The target was a STAS domain-containing protein from Nitrospirota.

Target sequence: MMTEPSGTNTPQAQAENPRHLAPIGDLSIFEAGEFKEALVKLMANEGLVSLDLSNVDRVDTAAIQLMLAARKQARMLVMGIPEDLQDKLKQLGFTGQLSE

Starting nanobody (VHH) sequence: QLQLVESGGGLVQAGGSLRLSCTASGSTDSMGWFRQGPGKEREFVAYINSLSGKTYYADSVKGRFTISRDNAKNTLYLQMNSLKSEDTAVYYCAAWRGQWSTEAVWGKGTRVTVSS

The predicted pose of the binder on its target:
């Protein structure tokens, strides 16, 4: 990484602190507001961020679109994509776009 | 407030092993180990989701390090085998609590020095 966030205190600690999000349960229209806010906070970090989906249950199209948009805007490692979600991404034509 | 206390760091010869521990003062949803070597950025080492049990490793430690967790003791472990000089760093425990939380709680770190 050319411009290292030079990991020390303000602003260095902010730029180099890893950010992580691990939602639990459904990611439906009812959770979309909170999920979007969490993703915005996650994307505010210049460094690598991560999203762990291994504890999500149902994921609707709105949440999928939020995650795809976030992945395009930030260096995001998406982990633990459940098989159900992988199948749904394939059915919607997004195979590989979340996981790489 | 959630507090994390690391232990187990020390001086070890290359090829040796160490086991790091991190005890949390309360329950956590996921935990991880990070490290910062001299003059380097803090980097990811290993991660465990406390609920699903899924683990992830940085490529540089895969096959040599094992992360695990004792949920009853709220304690995270890092078994480090086949240690190399480039593993020399301060190792930090990180934990996340809350399904929407994006900021980790960090421990103070424990120093690992690998000598030849």
């Amino acid at each position: 990484m050319m411009t290292e966030p030079s990991g020390t205190n303000t602003p260095q600690a902010q730029a180099e602190n890893p950010r992580h999000l691990a939602p639990i349960g459904d990611l439906s229209i009812f959770e979309a507001g909170e999920f979007k806010e969490a993703l915005v906070k996650l994307m505010a970090n210049e460094g690598l961020v991560s999203l762990d989906l291994s504890n999500v249950d149902r994921v609707d199209t709105a949440a999928i679109q939020l995650m795809l948009a976030a992945r395009k805007q930030a260096r995001m490692l998406v982990m633990g994509i459940p098989e159900d979600l992988q199948d749904k991404l394939k059915q919607l034509g997004f195979t590989g776009q979340l996981s790489e | 407030q959630l507090q994390l206390v690391e232990s187990g760091g020390g001086l070890v010869q290359a090829g040796g092993s160490l086991r790091l521990s991190c005890t949390a003062s309360g329950s956590t949803d996921s935990m991880g180990w990070f490290r910062q070597g001299p003059g380097k950025e803090r980097e990811f080492v290993a991660y465990i989701n406390s609920l699903s049990g899924k683990t992830y490793y940085a490529d540089s430690v895969k096959g040599r390090f094992t992360i695990s967790r004792d949920n009853a003791k709220n304690t995270l472990y890092l078994q480090m085998n086949s240690l190399k000089s480039e593993d020399t760093a301060v190792y930090y425990c990180a934990a996340w609590r809350g399904q929407w939380s994006t900021e980790a709680v960090w421990g103070k770190g424990t120093r690992v020095t690998v000598s030849s």

All structures and outcomes here came from computed predictions of the interface, and none was checked by experiment.

Round 1 made the mutation K54Y (numbering is sequential along each chain) at a binder lysine that rested against target S54. The change was predicted to be strongly beneficial, and the variant became the current lead. The tyrosine kept that contact and also reached target M79 and G80, although binder N49 lost a hydrogen bond to target N55. A broad aromatic ring probably covered this patch better than a thin, charged chain could.

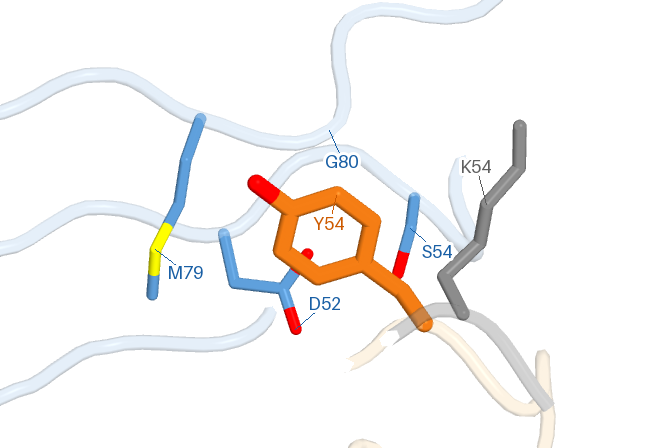
K54Y beside target D52, S54, M79 and G80, with the old side chain in gray, the new one in orange and target residues in blue. Dashes in these pictures mark polar contacts in a single prediction; the description keeps to bonds found in a majority of the models.

Round 2 tested W96Y, replacing a binder tryptophan that lay against target H20. This was predicted to be highly deleterious, and the tryptophan stayed. The nanobody was modelled in a different pose, where Y96 met target S28, I29, F30 and D60 and hydrogen-bonded to D60 and the I29 backbone. The larger indole may have been needed to hold the original arrangement, and new contacts elsewhere did not make up for leaving it.

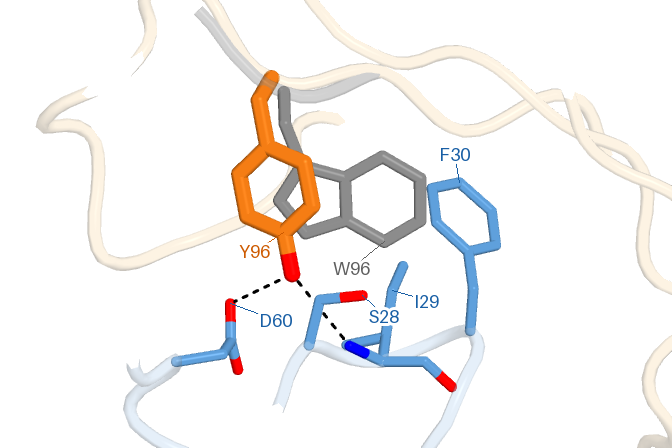
W96Y with target S28, I29, F30 and D60, the old binder superimposed on the new pose.

In round 3, Q99Y altered a binder glutamine that touched target P23 and I24 and hydrogen-bonded to the I24 backbone. The mutation was predicted to be deleterious and was dropped. Of those interactions, tyrosine retained only the packing against I24. A rigid ring seemed to suit this target loop less well than a flexible chain with a polar tip.

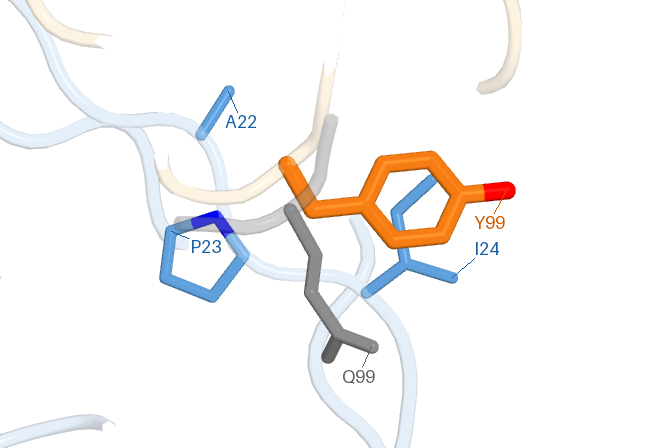
Q99Y next to target A22, P23 and I24.

Binder T102, which sat against target L21 and L42, was changed by T102V in round 4. Predicted to be beneficial, the mutation joined K54Y in the current lead. Valine touched both leucines as well as target K41, and its backbone formed a hydrogen bond with that of target H20. It has nearly the shape of threonine, with a methyl in place of the hydroxyl, and so probably matched the nonpolar neighbours better. Elsewhere, binder Q99 slipped off target P23, and binder E41 no longer lay near the like-charged target E16.

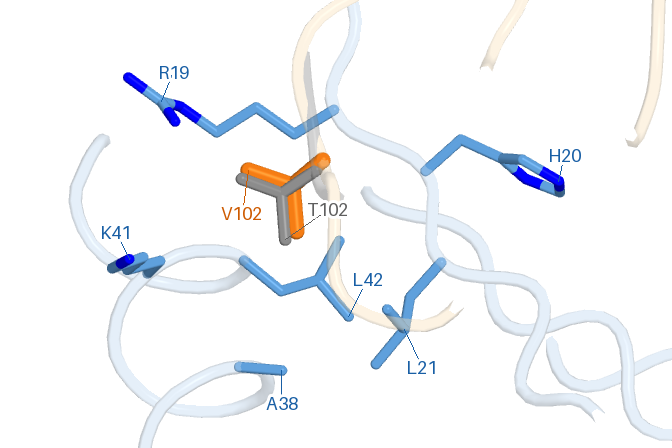
T102V among target R19, H20, L21, A38, K41 and L42.

Round 5 introduced S52A at a binder serine that hydrogen-bonded to target S54 and touched both S54 and N55. The predicted effect was deleterious, so the serine was retained. Alanine only packed against target S54, while binder N49 switched a hydrogen bond from target S54 to N55. The hydroxyl likely helped organize a small polar network along this loop.

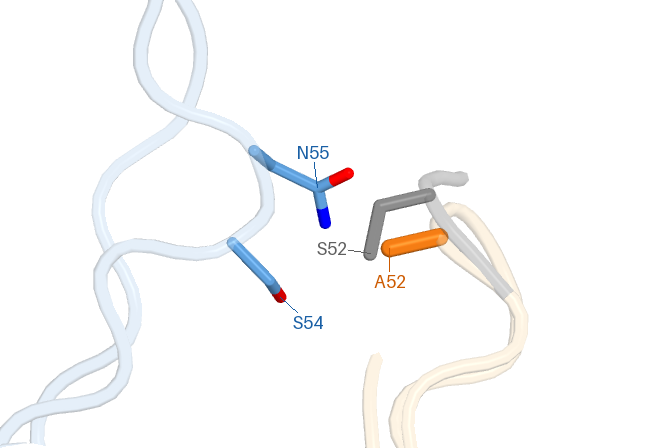
S52A facing target S54 and N55.

Round 6 turned to binder N49, a hydrogen-bonding partner of target D52 and S54, with N49L. The mutation was predicted to be severely deleterious and was discarded. The nanobody could no longer be placed reliably on the target, so no new contacts could be assigned. Leucine is close to asparagine in size but its side chain cannot hydrogen-bond, which suggested that the amide mattered here.

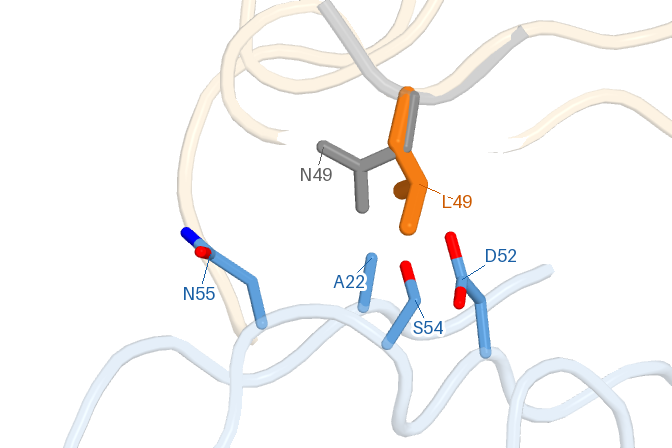
N49L overlaid on the earlier design's pose, with target A22, D52, S54 and N55.

In round 7, N49Y replaced the same asparagine, bonded in the current lead to target D52 and S54. A strongly deleterious effect was predicted again, and N49 stayed. No dependable binding geometry emerged. Tyrosine can form hydrogen bonds, but its hydroxyl sits at the far end of a large ring, so the position probably required compactness as well as polarity.

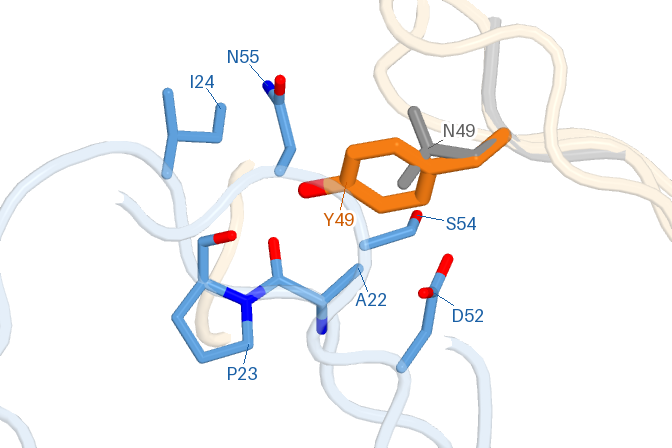
N49Y overlaid on the earlier design's pose, with target A22, P23, I24, D52, S54 and N55.

Round 8 tried Q99K, at a stage when the binder's glutamine touched target I24 and hydrogen-bonded to its backbone. The swap was predicted to be neutral and was not adopted. Lysine reproduced both interactions, presumably because it too is long and flexible and ends in a hydrogen-bond donor. Its positive charge brought no evident advantage.

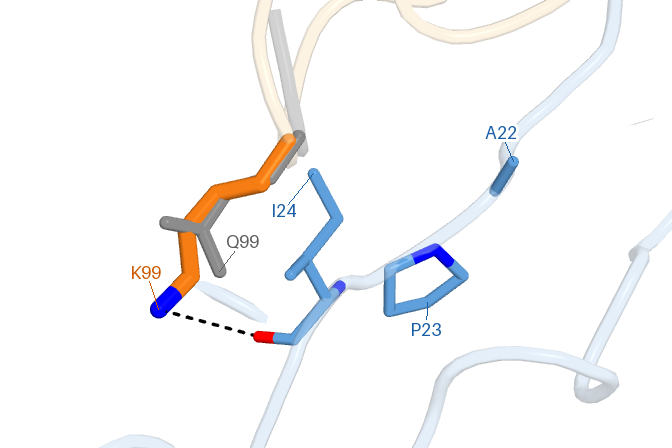
Q99K alongside target A22, P23 and I24.

The mutation in round 9 was Y47D. This binder tyrosine lay across H20, D52 and M79, all in strands of the target, and hydrogen-bonded to the first two. Its replacement was predicted to be highly deleterious, leaving the current lead unchanged. The variant had no convincing docked position. Aspartate removed the ring's packing surface and would have brought a negative charge near target D52, and either could have contributed.

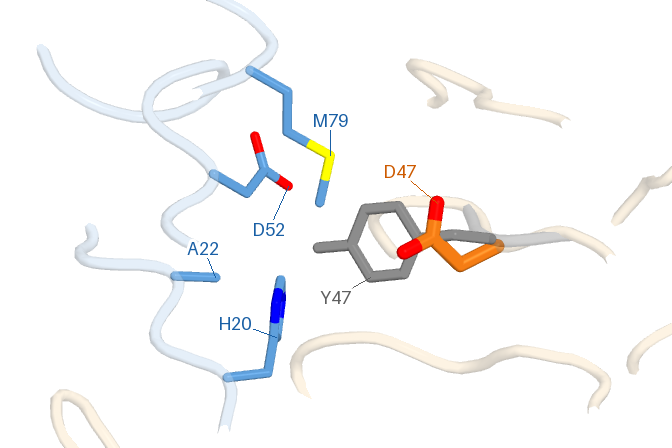
Y47D placed on the earlier design's pose, near target H20, A22, D52 and M79.

Round 10 applied D29V to a binder aspartate that leaned on target I24. This mutation was predicted to be beneficial and was carried forward with K54Y and T102V. Valine touched target A22 in addition to I24. Meanwhile, binder Q99 regained its contact with target P23, and binder V102 lost the one with target L21. Burying a carboxylate against nonpolar groups costs it favorable interactions with water, so a small hydrophobic residue was probably the better partner.

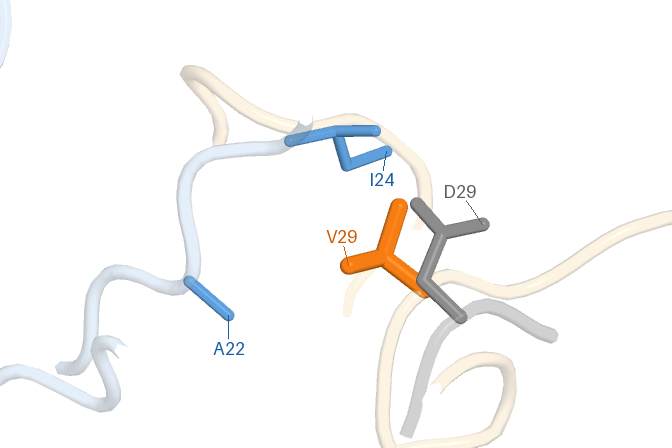
D29V against target A22 and I24.

In round 11, L51I changed a binder leucine in contact with target I24 and N55. The prediction was neutral, and leucine remained. Isoleucine met the same target residues, suggesting that this spot accepted a hydrophobic side chain of that size with either branching pattern.

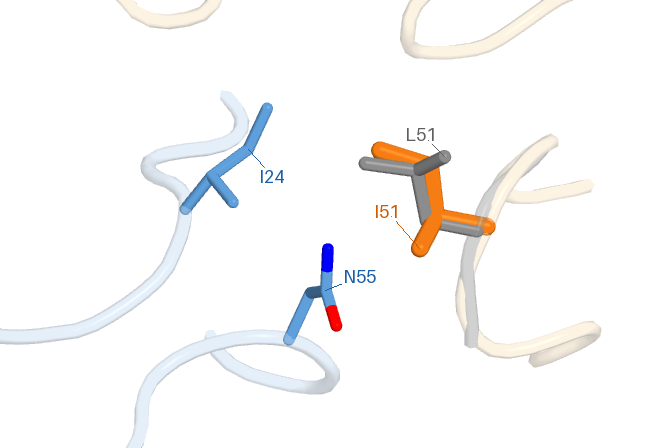
L51I with target I24 and N55.

Round 12 returned to binder Y47, with its hydrogen bonds to target H20 and D52 and its packing against those residues and M79, and made Y47R. The mutation was predicted to be strongly deleterious and was set aside. The modelled complex was too uncertain for contacts to be read. Although arginine could in principle pair with target D52, both charges had now fared badly here, pointing to a need for the flat ring and the hydroxyl it positioned.

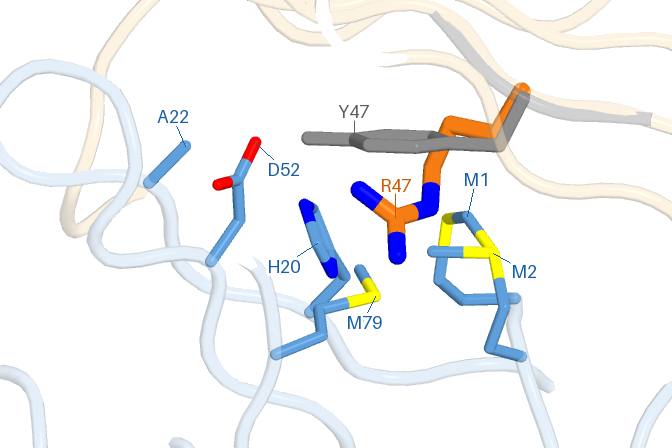
Y47R superimposed on the earlier design's pose, with target residues including H20, A22, D52 and M79.

Round 13 examined Q99L, with the binder's glutamine touching target P23 and I24 and bonded to the I24 backbone. Leucine was predicted to be deleterious and was not kept. It preserved both packing contacts but could not supply the hydrogen bond. Together with the tyrosine and lysine variants, this suggested that the position preferred a flexible polar side chain to a more hydrophobic one.

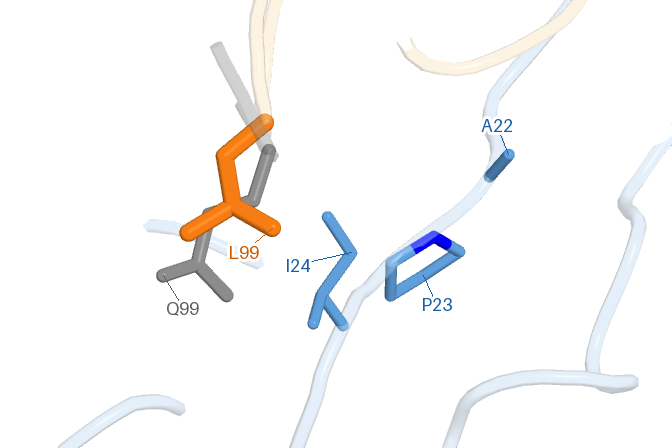
Q99L near target A22, P23 and I24.

Binder A104 had no consistent contact with the target when round 14 introduced A104P. The effect was predicted to be neutral, and the current lead kept its alanine. Proline did reach target N17 and P18, and binder E103 gained a hydrogen bond to target N17. The contacts did not explain why these additions brought no net gain.

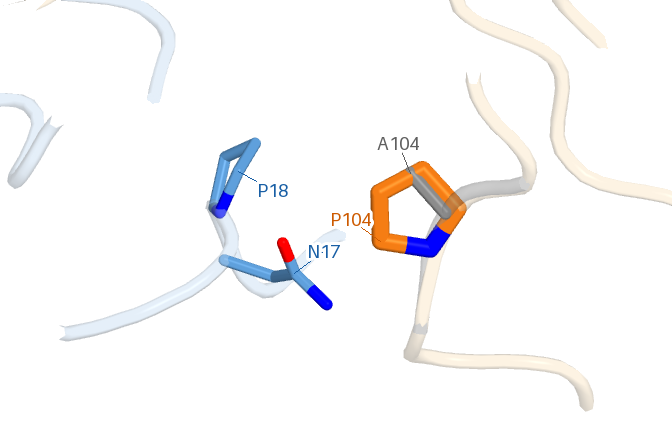
A104P beside target N17 and P18.

In round 15, S52T modified the binder serine that hydrogen-bonded to target S54 and rested on S54 and N55. Threonine was predicted to be neutral and was not carried forward. It maintained all of these interactions, though binder L51 lost touch with target N55. Set against the alanine variant, this supported the idea that the hydroxyl was the useful feature and that an extra methyl was merely tolerated.

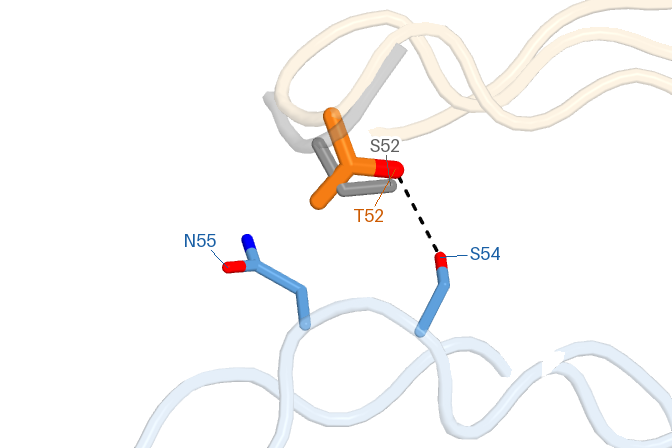
S52T next to target S54 and N55.

Round 16 retested W96Y in a current lead that now carried V29 and V102, with binder W96 still lying against target H20. Once more the mutation was predicted to be severely deleterious, and it was rejected. This time no credible placement of the nanobody was found. The gains at other positions apparently could not compensate for losing the indole.

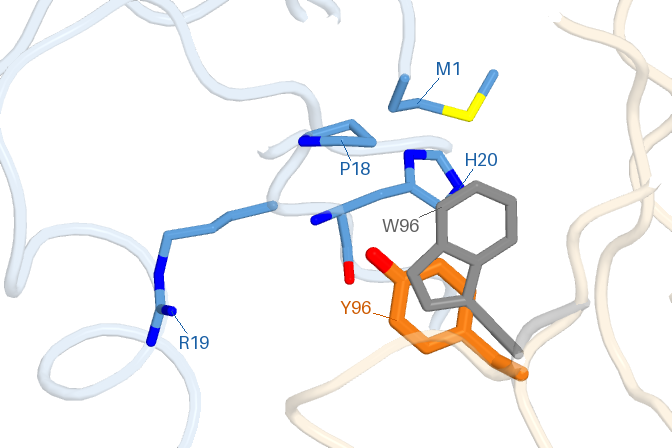
W96Y laid over the earlier design's pose, with target M1, P18, R19 and H20.

Round 17 repeated Q99K, now that the binder's glutamine touched target P23 as well as I24 and still bonded to the I24 backbone. The predicted outcome was neutral, so glutamine stayed. Lysine packed against both target residues but made no hydrogen bond this time. Loss of that bond alone was therefore unlikely to explain the leucine and tyrosine results, and a flexible chain with a water-compatible tip fitted the whole series better.

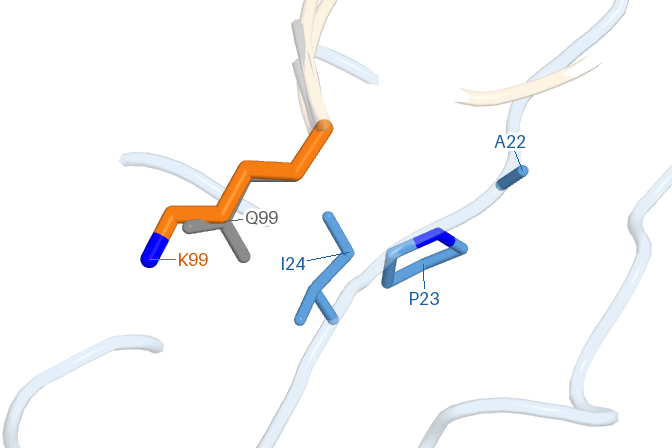
Q99K shown with target A22, P23 and I24.

Round 18 made S30D at a binder serine that only grazed target H20 and A22. The mutation was predicted to be highly deleterious and was not retained. The variant settled into no trustworthy pose. The serine's sparse contacts did not account for so large an effect, though there may have been too little room or water there for a larger, charged group.

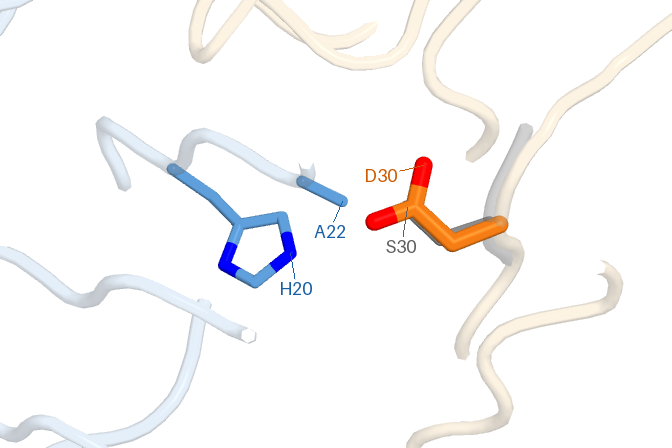
S30D set onto the earlier design's pose, near target H20 and A22.

The best design overall was the lead from round 10, D29V/K54Y/T102V. Relative to the start, this combination was predicted to be strongly beneficial, and its interface was modelled with confidence.

Final sequence: QLQLVESGGGLVQAGGSLRLSCTASGSTVSMGWFRQGPGKEREFVAYINSLSGYTYYADSVKGRFTISRDNAKNTLYLQMNSLKSEDTAVYYCAAWRGQWSVEAVWGKGTRVTVSS

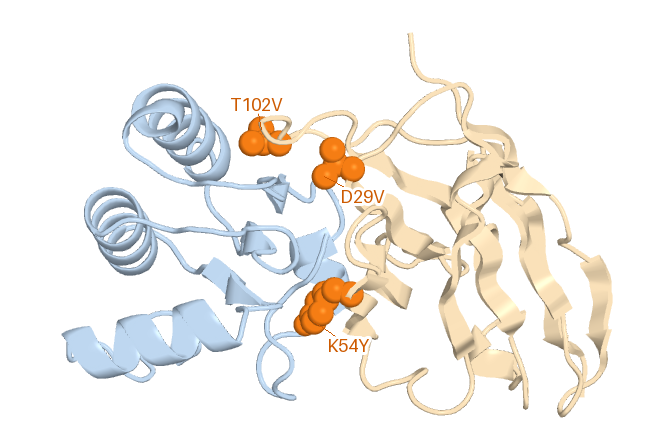
The whole final complex, with the target in pale blue, the binder in pale orange and the side chains changed by D29V/K54Y/T102V as orange spheres.

Against this target, the predictions favored a binder built around aromatic packing and short polar side chains. Binder Y47 and W96 both met target H20, while Y47 and N49 both hydrogen-bonded to target D52, and every replacement tried at these positions was strongly disfavored. Binder position 52 did best with a hydroxyl, from either serine or threonine. In the final model, binder W100 also spanned target P23, L27 and the helical residues E31, E34, F35 and A38, and binder E103 formed a salt bridge with target R19, but neither was tested by mutation.

Around that core, the predictions favored tyrosine at binder position 54 to cover target S54, M79 and G80, which gave the largest gain. They also favored valine at binder position 29, against target A22 and I24, and at position 102, against target K41 and L42. Binder position 51 accepted leucine or isoleucine, and position 99 preferred a long polar chain such as glutamine or lysine. The binder changes to avoid were a charged residue at 47, leucine or tyrosine at 49 or 99, alanine at 52, the smaller tyrosine ring at 96, and aspartate in place of the small serine at 30.